The target is a phage protein from Zooshikellaceae: MSEQKYTLTINDQELTFVITVENFNYFVGGVNQKNKLSMAHNFCMQTVVENDKDALKALLKLPSVSIQIAEALIEAYVPQVNIMVKPVPTTASN

The starting antibody Fv, whose residues are marked HC (heavy chain) or LC (light chain) and numbered sequentially along each chain, is: VH: EVQLVQSGAEVKKPGASVKVSCKASGYTIDIYFIHWVRQAPGQGLEWMGRIMIKEGETNYAQKFQGRVTMTRDTSISTAYMELSRLRSDDTAVYYCARSFGSYWGQGTLVTVSS VL: QSVLTQPPSVSEAPRQRVTISCSGSSSNIGGNIVHWYQQLPGKAPKLLIYYNNLRAAGVSDRFSGSKSGTSASLAISGLQSEDEADYYCAAWDSSLREWVFGGGTKLTVL

The predicted pose of the binder on its target:
């Protein structure tokens, strides 16, 4: 219920990520100017499905990719966190 | 480099509709949002809604529900905002923004006058 | 009235520090992330601060953001004439289920 799945296409590769309230809260509650790159990297690696981890590692050799992925996933997940907080029955999108 | 280019200024009469386009370039991740934000002359920023480009899912501000439609055409990397039943207080600059403000279009002035 | 409350204007001398406040509630700032935007005269807005305290790409370290409780703050140190702009806070509001902006703050450097 708090778990939402997203599939991104990055450089013609499809990668799937599963975001939970725990992942979301850890990232937004802990991120700051000094740790933003490591927090984004860890968020991506912790949320990608196992089958896509190697493909993701290859993409993350590019320095800005983890931040871009994390930003997209966080923006998508925000409405689901609000549903969880107010036990509203509205479910997540795709 | 990400770039958002919007359609040109429009003059409309009350009761008409306007459709503003926002063409994106330089982006390689398909899960992203286009937000629409407007600014009346001398006023602040007002969020209108967003569209998730990959799935077409939308979320509209309550004020515009029933009058706004946000769409996209992924084949030409273009998002659209259509506002219907225009009134004079819809006169504003309409902006598209990606990733909630990481990148902004140049703005489109829509003037509604009788 | 704006859901998020900002002072309409602030002013301060060059090379000094100014703080712009943004007051909200538990349904927005208190529970959700805050962004800050700069809008130079005649220009589109530009992201300054996101996720409460992160500086956007290319933004000087003279800009910093913070939040505490239901309020957020943008601080600008070493004020320069180029900092004269309107500044907006924004946050998700879980009651309205939409993003909300503050009313904006005009900064004058005197």

All structures and binding effects below come from computation, not measurement.

## Mutant 1

The predicted affinity conferred by HC S99L and LC Y51W exceeds that of the starting design, the running best so far. LC W51, in CDR-L2, keeps the tyrosine's contacts with target F27, E71 and I74 and adds V31 and A70. The larger ring plausibly covers more of this mostly nonpolar patch, though the pairing prevents assigning credit. HC L99, in CDR-H3, only grazes target E75, as the serine does. Elsewhere, HC F100 gains target I74 and LC Y50 loses target E71. Both substitutions carry forward.

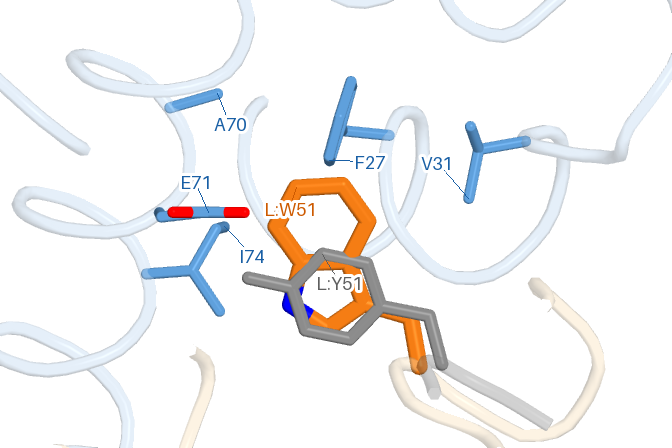
LC Y51W beside target F27, V31, A70, E71 and I74, with the old side chain gray, the new one orange and target residues blue. These views use one predicted model apiece and draw its polar contacts as dashes; the text goes by what most predictions agree on, which may be fewer bonds.

## Mutant 2

The HC H35Y, LC W92I variant is predicted to bind less strongly than the running best, which stays. HC Y35, in CDR-H1, still hydrogen-bonds to target E75 and now also rests against it. In CDR-L3, LC W92 spans target V78 and P79, whereas isoleucine reaches only V78. HC F33 also loses target A76. Reduced nonpolar coverage may outweigh the backbone hydrogen bonds gained at HC T28 and L99.

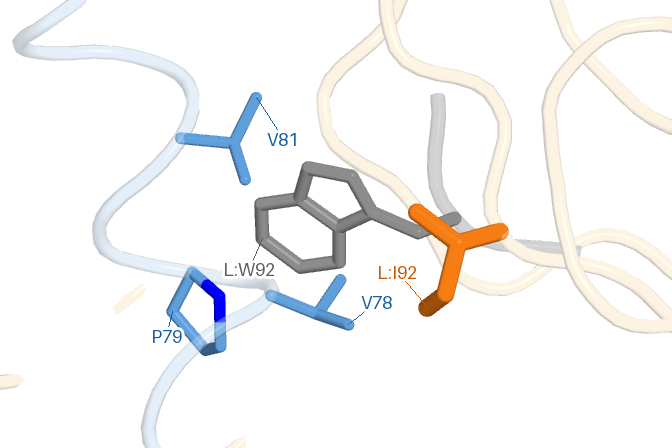
LC W92I with target V78, P79 and V81.

## Mutant 3

The computed effect of HC I29V/F33L/F100I on binding, judged against the running best, is an improvement. All three smaller side chains keep their predecessors' target partners: HC V29 touches I10, Q68 and I69, HC L33 touches E75 and A76, and HC I100 touches E71, I74 and E75. New backbone hydrogen bonds link HC L99 and I100 to target E75, and HC T28 to target N11, while LC W99 reaches target V78. Trimming bulk may let the loops sit closer. This mutant becomes the running best.

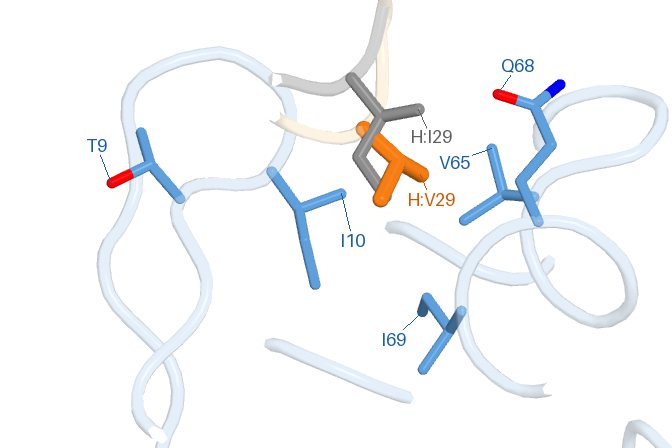
HC I29V among target T9, I10, V65, Q68 and I69.

## Mutant 4

With HC T28Y and LC R55Q, the modelled binder grips the target far worse, so neither is kept. HC Y28 preserves the backbone hydrogen bond to target N11 but trades packing against it for L62 and V65. LC Q55 replaces the arginine's packing against target Q33 with a backbone hydrogen bond. LC R97 loses its hydrogen bond to the target P79 backbone. These modest exchanges do not explain so large a drop.

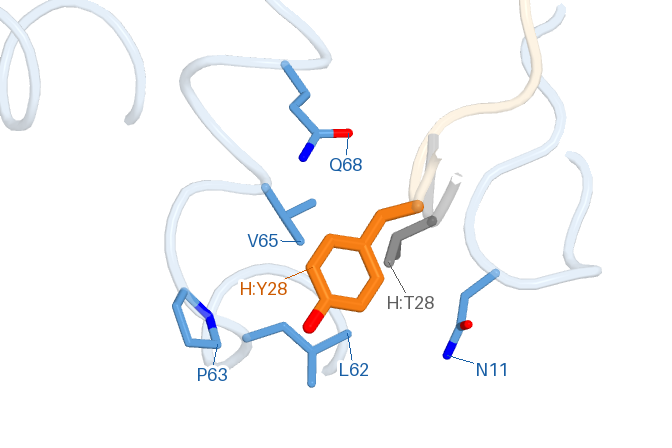
HC T28Y near target N11, L62, P63, V65 and Q68.

## Mutant 5

Swapped into the running best, HC R98F/Y103L greatly impairs predicted binding and is dropped. HC R98, in CDR-H3, lies against target A72 and forms a salt bridge with E75; phenylalanine holds no lasting contact. HC L103 loses the tyrosine's marginal touch on target Q68. Although HC L99 picks up target A72, CDR-H1 loosens from target I10, N11 and Q68. The missing charge partner for E75 is the likeliest cause.

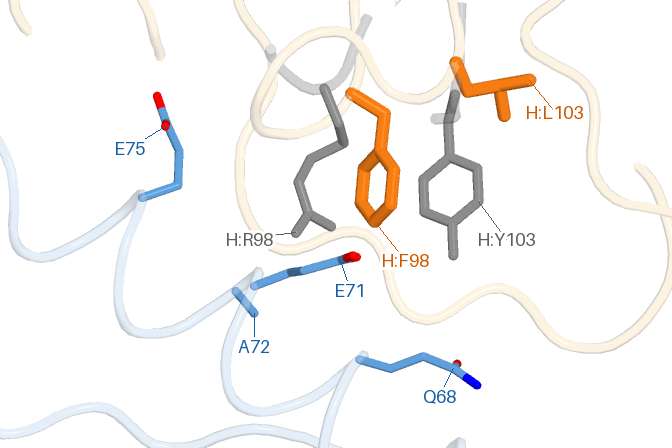
HC R98F/Y103L with target Q68, E71, A72 and E75.

## Mutant 6

The computed affinity of the LC G31T/Y50R variant comes out about even with the running best, which stands. Framework residue LC Y50 only brushes target E71, whereas arginine forms a salt bridge with it. In CDR-L1, however, LC T31 loses the glycine's backbone hydrogen bond to target N82, and LC L54 slips off target V31. The gain and losses may cancel, or each may count for little.

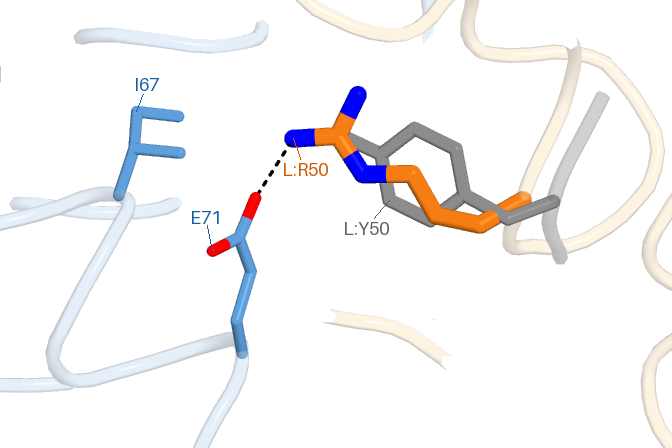
LC Y50R beside target I67 and E71.

## Mutant 7

The predicted affinity conferred by HC Y32W and LC G31P trails that of the running best, and both are discarded. HC Y32, in CDR-H1, bridges target strand residues Y6 and L8 and helix residue A76. Tryptophan keeps L8 and finds A72 but loses the other two, suggesting that it is too bulky here. LC P31 loses the backbone bond to target N82, as threonine does in mutant 6 without a net penalty. Other losses include the hydrogen bond from HC I100 to target E75.

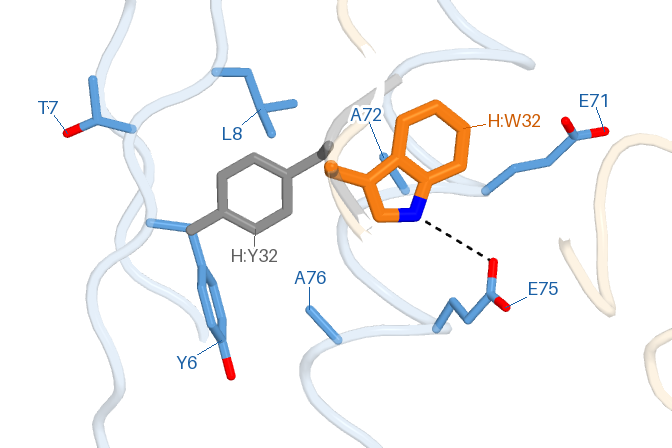
HC Y32W among target Y6, T7, L8, E71, A72, E75 and A76.

## Mutant 8

In the model, the HC Y32R/Y103D variant binds far less strongly than the running best and is set aside. HC R32 touches target Y6, L8 and A72 and hydrogen-bonds to the T7 backbone, but it gives up A76 and brings charge into largely nonpolar surroundings. HC D103 has no stable target contact. The salt bridge between HC R98 and target E75 also disappears, perhaps because the new charges disturb the arginine.

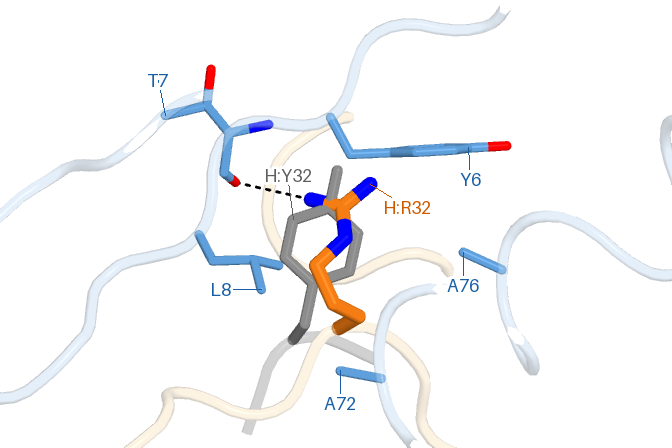
HC Y32R with target Y6, T7, L8, A72 and A76.

## Mutant 9

The expected effect of HC T28M/D30N/L99Y on binding is a reduction, leaving the running best in place. HC M28 keeps target N11 and extends to L62 and V65, while HC N30 reproduces the aspartate's backbone pairing and packing with target T9. HC Y99 leans on target E71 and A72 but lacks the leucine's backbone bond to E75. That glutamate also loses its bonds to HC R98 and I100, which probably costs more than the extra packing returns.

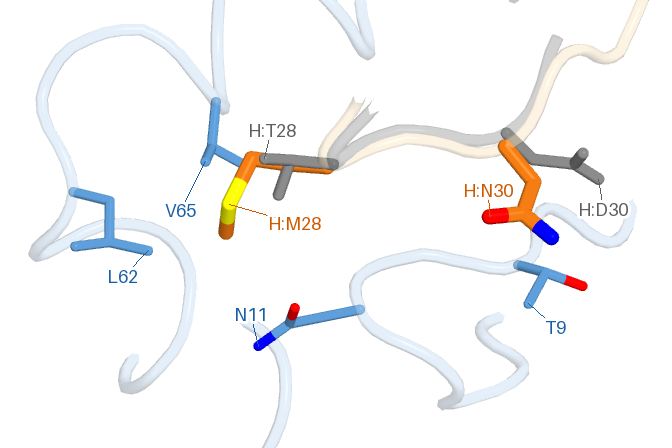
HC T28M/D30N near target T9, N11, L62 and V65.

## Mutant 10

With HC D30Q/I100R, the binder is predicted to grip the target much worse, and the pair is dropped. HC Q30 retains the contacts with target T9. HC R100 forms a salt bridge with target E71 but abandons the isoleucine's packing against I74 and E75 and its backbone bond to E75. The light chain also loses contacts with target V78 and P79. A charge pair appears to be a poor substitute for nonpolar contact along this helix.

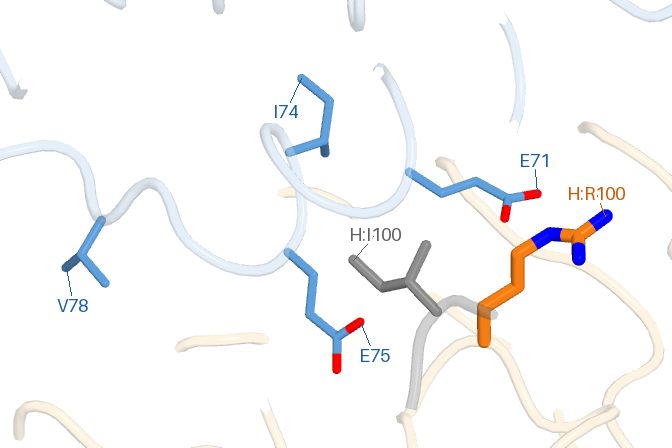
HC I100R beside target E71, I74, E75 and V78.

## Mutant 11

Introducing HC V29Y and LC R97Y sharply weakens modelled binding, so the running best is unchanged. HC V29 nestles among target I10, Q68 and I69, but tyrosine retains only I10, probably because the ring cannot fit between strand and helix. In CDR-L3, LC Y97 swaps the arginine's hydrogen bond to the target P79 backbone for contact with K86. HC I100 also loses its backbone bond to target E75.

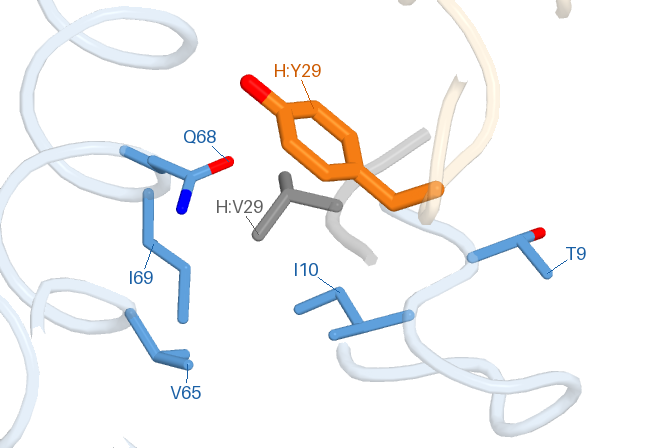
HC V29Y among target T9, I10, V65, Q68 and I69.

## Mutant 12

The predicted affinity of the HC V29S, LC L54F variant falls far behind the running best, and neither substitution is retained. HC S29 only skims target T9, I10 and A72, and neighboring HC T28 loses its backbone pairing with target N11. Serine seems too small and polar to replace the valine. LC F54, in CDR-L2, keeps target N32, Q33 and K36 but loses V31, a contact that mutant 6 also sheds without a net penalty.

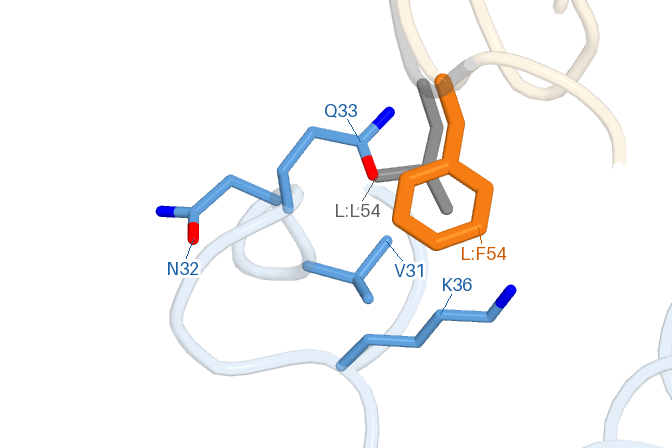
LC L54F with target V31, N32, Q33 and K36.

## Mutant 13

The computed affinity conferred by HC L99G and LC W51Y is well below that of the running best, which stays. HC G99 loses the backbone bond to target E75, and the HC R98 salt bridge goes too; glycine may leave CDR-H3 too flexible. LC Y51 still touches target F27, V31 and I74 but not E71. The result fits a preference for the pair introduced in mutant 1, again without separating the two.

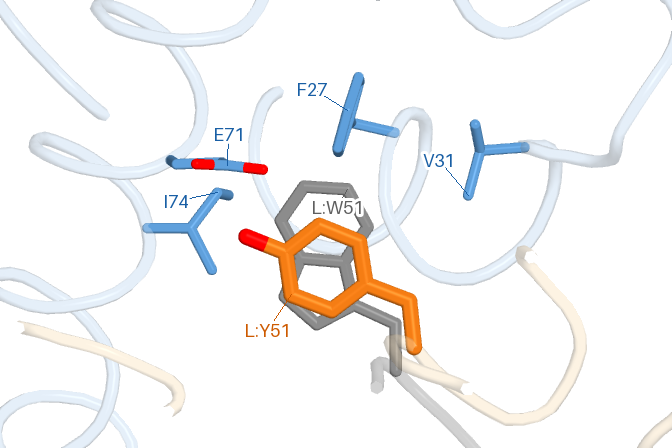
LC W51Y beside target F27, V31, E71 and I74.

## Mutant 14

The HC Y32F, LC N53I variant is expected to bind more strongly than the running best, and replaces it. HC F32 keeps target Y6, L8 and A76 and adds A72, so removing the hydroxyl may suit this nonpolar cleft. LC I53, in CDR-L2, rests against target N32, whereas the asparagine has no persistent contact. Either could supply the gain, which comes despite HC L33 losing target A76, LC W51 losing V31 and LC R97 losing P79.

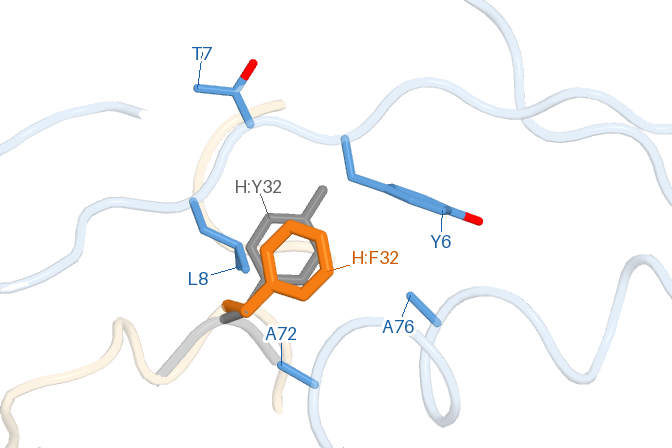
HC Y32F among target Y6, T7, L8, A72 and A76.

## Mutant 15

The predicted effect of HC T28V/E57N/I100F on binding is roughly neutral, so the running best stands. HC V28 matches the threonine's contacts with target N11, and HC 57, in CDR-H2, makes no lasting contact as either residue. HC F100 keeps its packing and backbone bond with target E75 while exchanging E71 for I74 and V78. Either nonpolar side chain seems acceptable here, which cautions against crediting HC F100I alone for mutant 3.

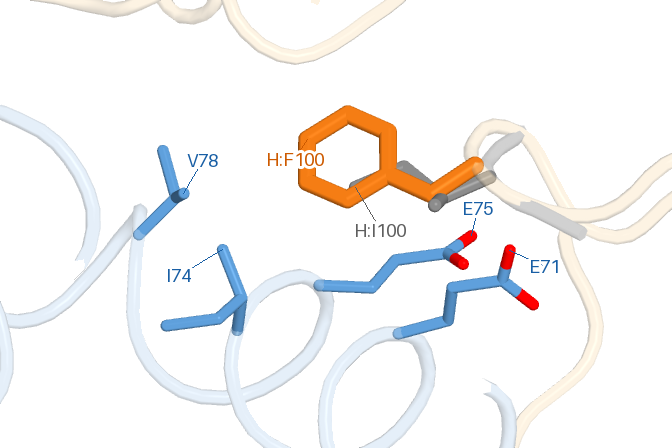
HC I100F with target E71, I74, E75 and V78.

## Mutant 16

With LC Y50R/R55T, the modelled binder grips the target about as well as the running best, and the pair is not adopted. LC R50 replaces the tyrosine's hydrogen bond and packing at target E71 with a salt bridge. LC T55 hydrogen-bonds to target Q33, in place of the arginine's packing and backbone bond. LC R97 regains target P79, while LC W51 loses A70 and LC L54 loses V31. As in mutant 6, the added salt bridge accompanies no net gain.

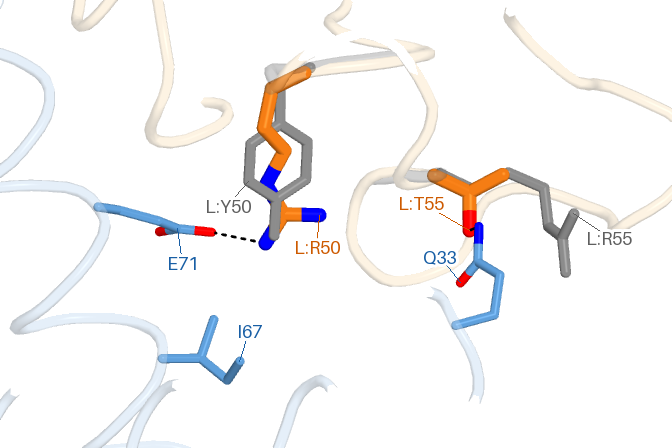
LC Y50R/R55T with target Q33, I67 and E71.

## What the predictions favor

The best design overall is mutant 14, carrying HC I29V/Y32F/F33L/S99L/F100I and LC Y51W/N53I. It has a confidently modelled interface and is predicted to bind far better than the start: VH: EVQLVQSGAEVKKPGASVKVSCKASGYTVDIFLIHWVRQAPGQGLEWMGRIMIKEGETNYAQKFQGRVTMTRDTSISTAYMELSRLRSDDTAVYYCARLIGSYWGQGTLVTVSS VL: QSVLTQPPSVSEAPRQRVTISCSGSSSNIGGNIVHWYQQLPGKAPKLLIYWNILRAAGVSDRFSGSKSGTSASLAISGLQSEDEADYYCAAWDSSLREWVFGGGTKLTVL

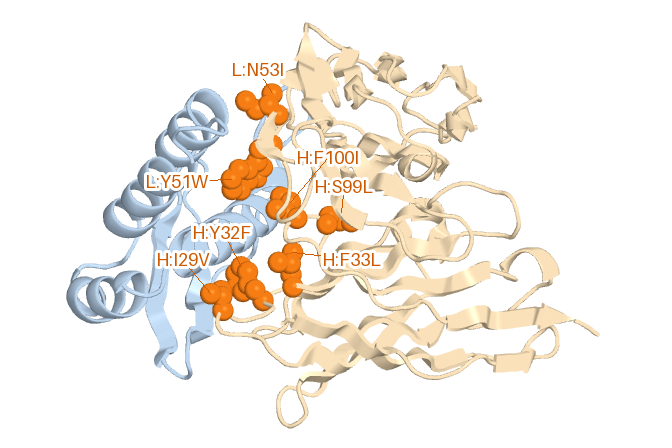
The final complex, with the target pale blue, the binder pale orange and side chains that differ from the start as orange spheres.

Since every mutant combines substitutions, the preferences at single positions are inferences. The predictions favor a network around target E75: a salt bridge from HC R98, a hydrogen bond from HC H35, and backbone bonds from HC L99 and I100. Every mutant that loses that salt bridge fares worse.

CDR-H1 does best pairing its backbone with target T9 and N11 while fitting nonpolar side chains between the target's strand and helix. That means a compact, branched residue at HC 29 for target I10, Q68 and I69, and phenylalanine at HC 32 for Y6, L8, A72 and A76. HC 100 accepts isoleucine or phenylalanine. On the light chain, the predictions favor tryptophan at LC 51 for target F27, A70, E71 and I74, tryptophan at LC 92 for V78 and P79, and aliphatic residues at LC 53 and 54 along target V31 to K36.

They disfavor long or bulky residues at HC 28, tyrosine or serine at HC 29, tryptophan or arginine at HC 32, glycine or tyrosine at HC 99, and arginine at HC 100. None of the mutants that add a salt bridge to target E71 improves predicted binding, so well-fitted nonpolar side chains and an intact E75 network take priority.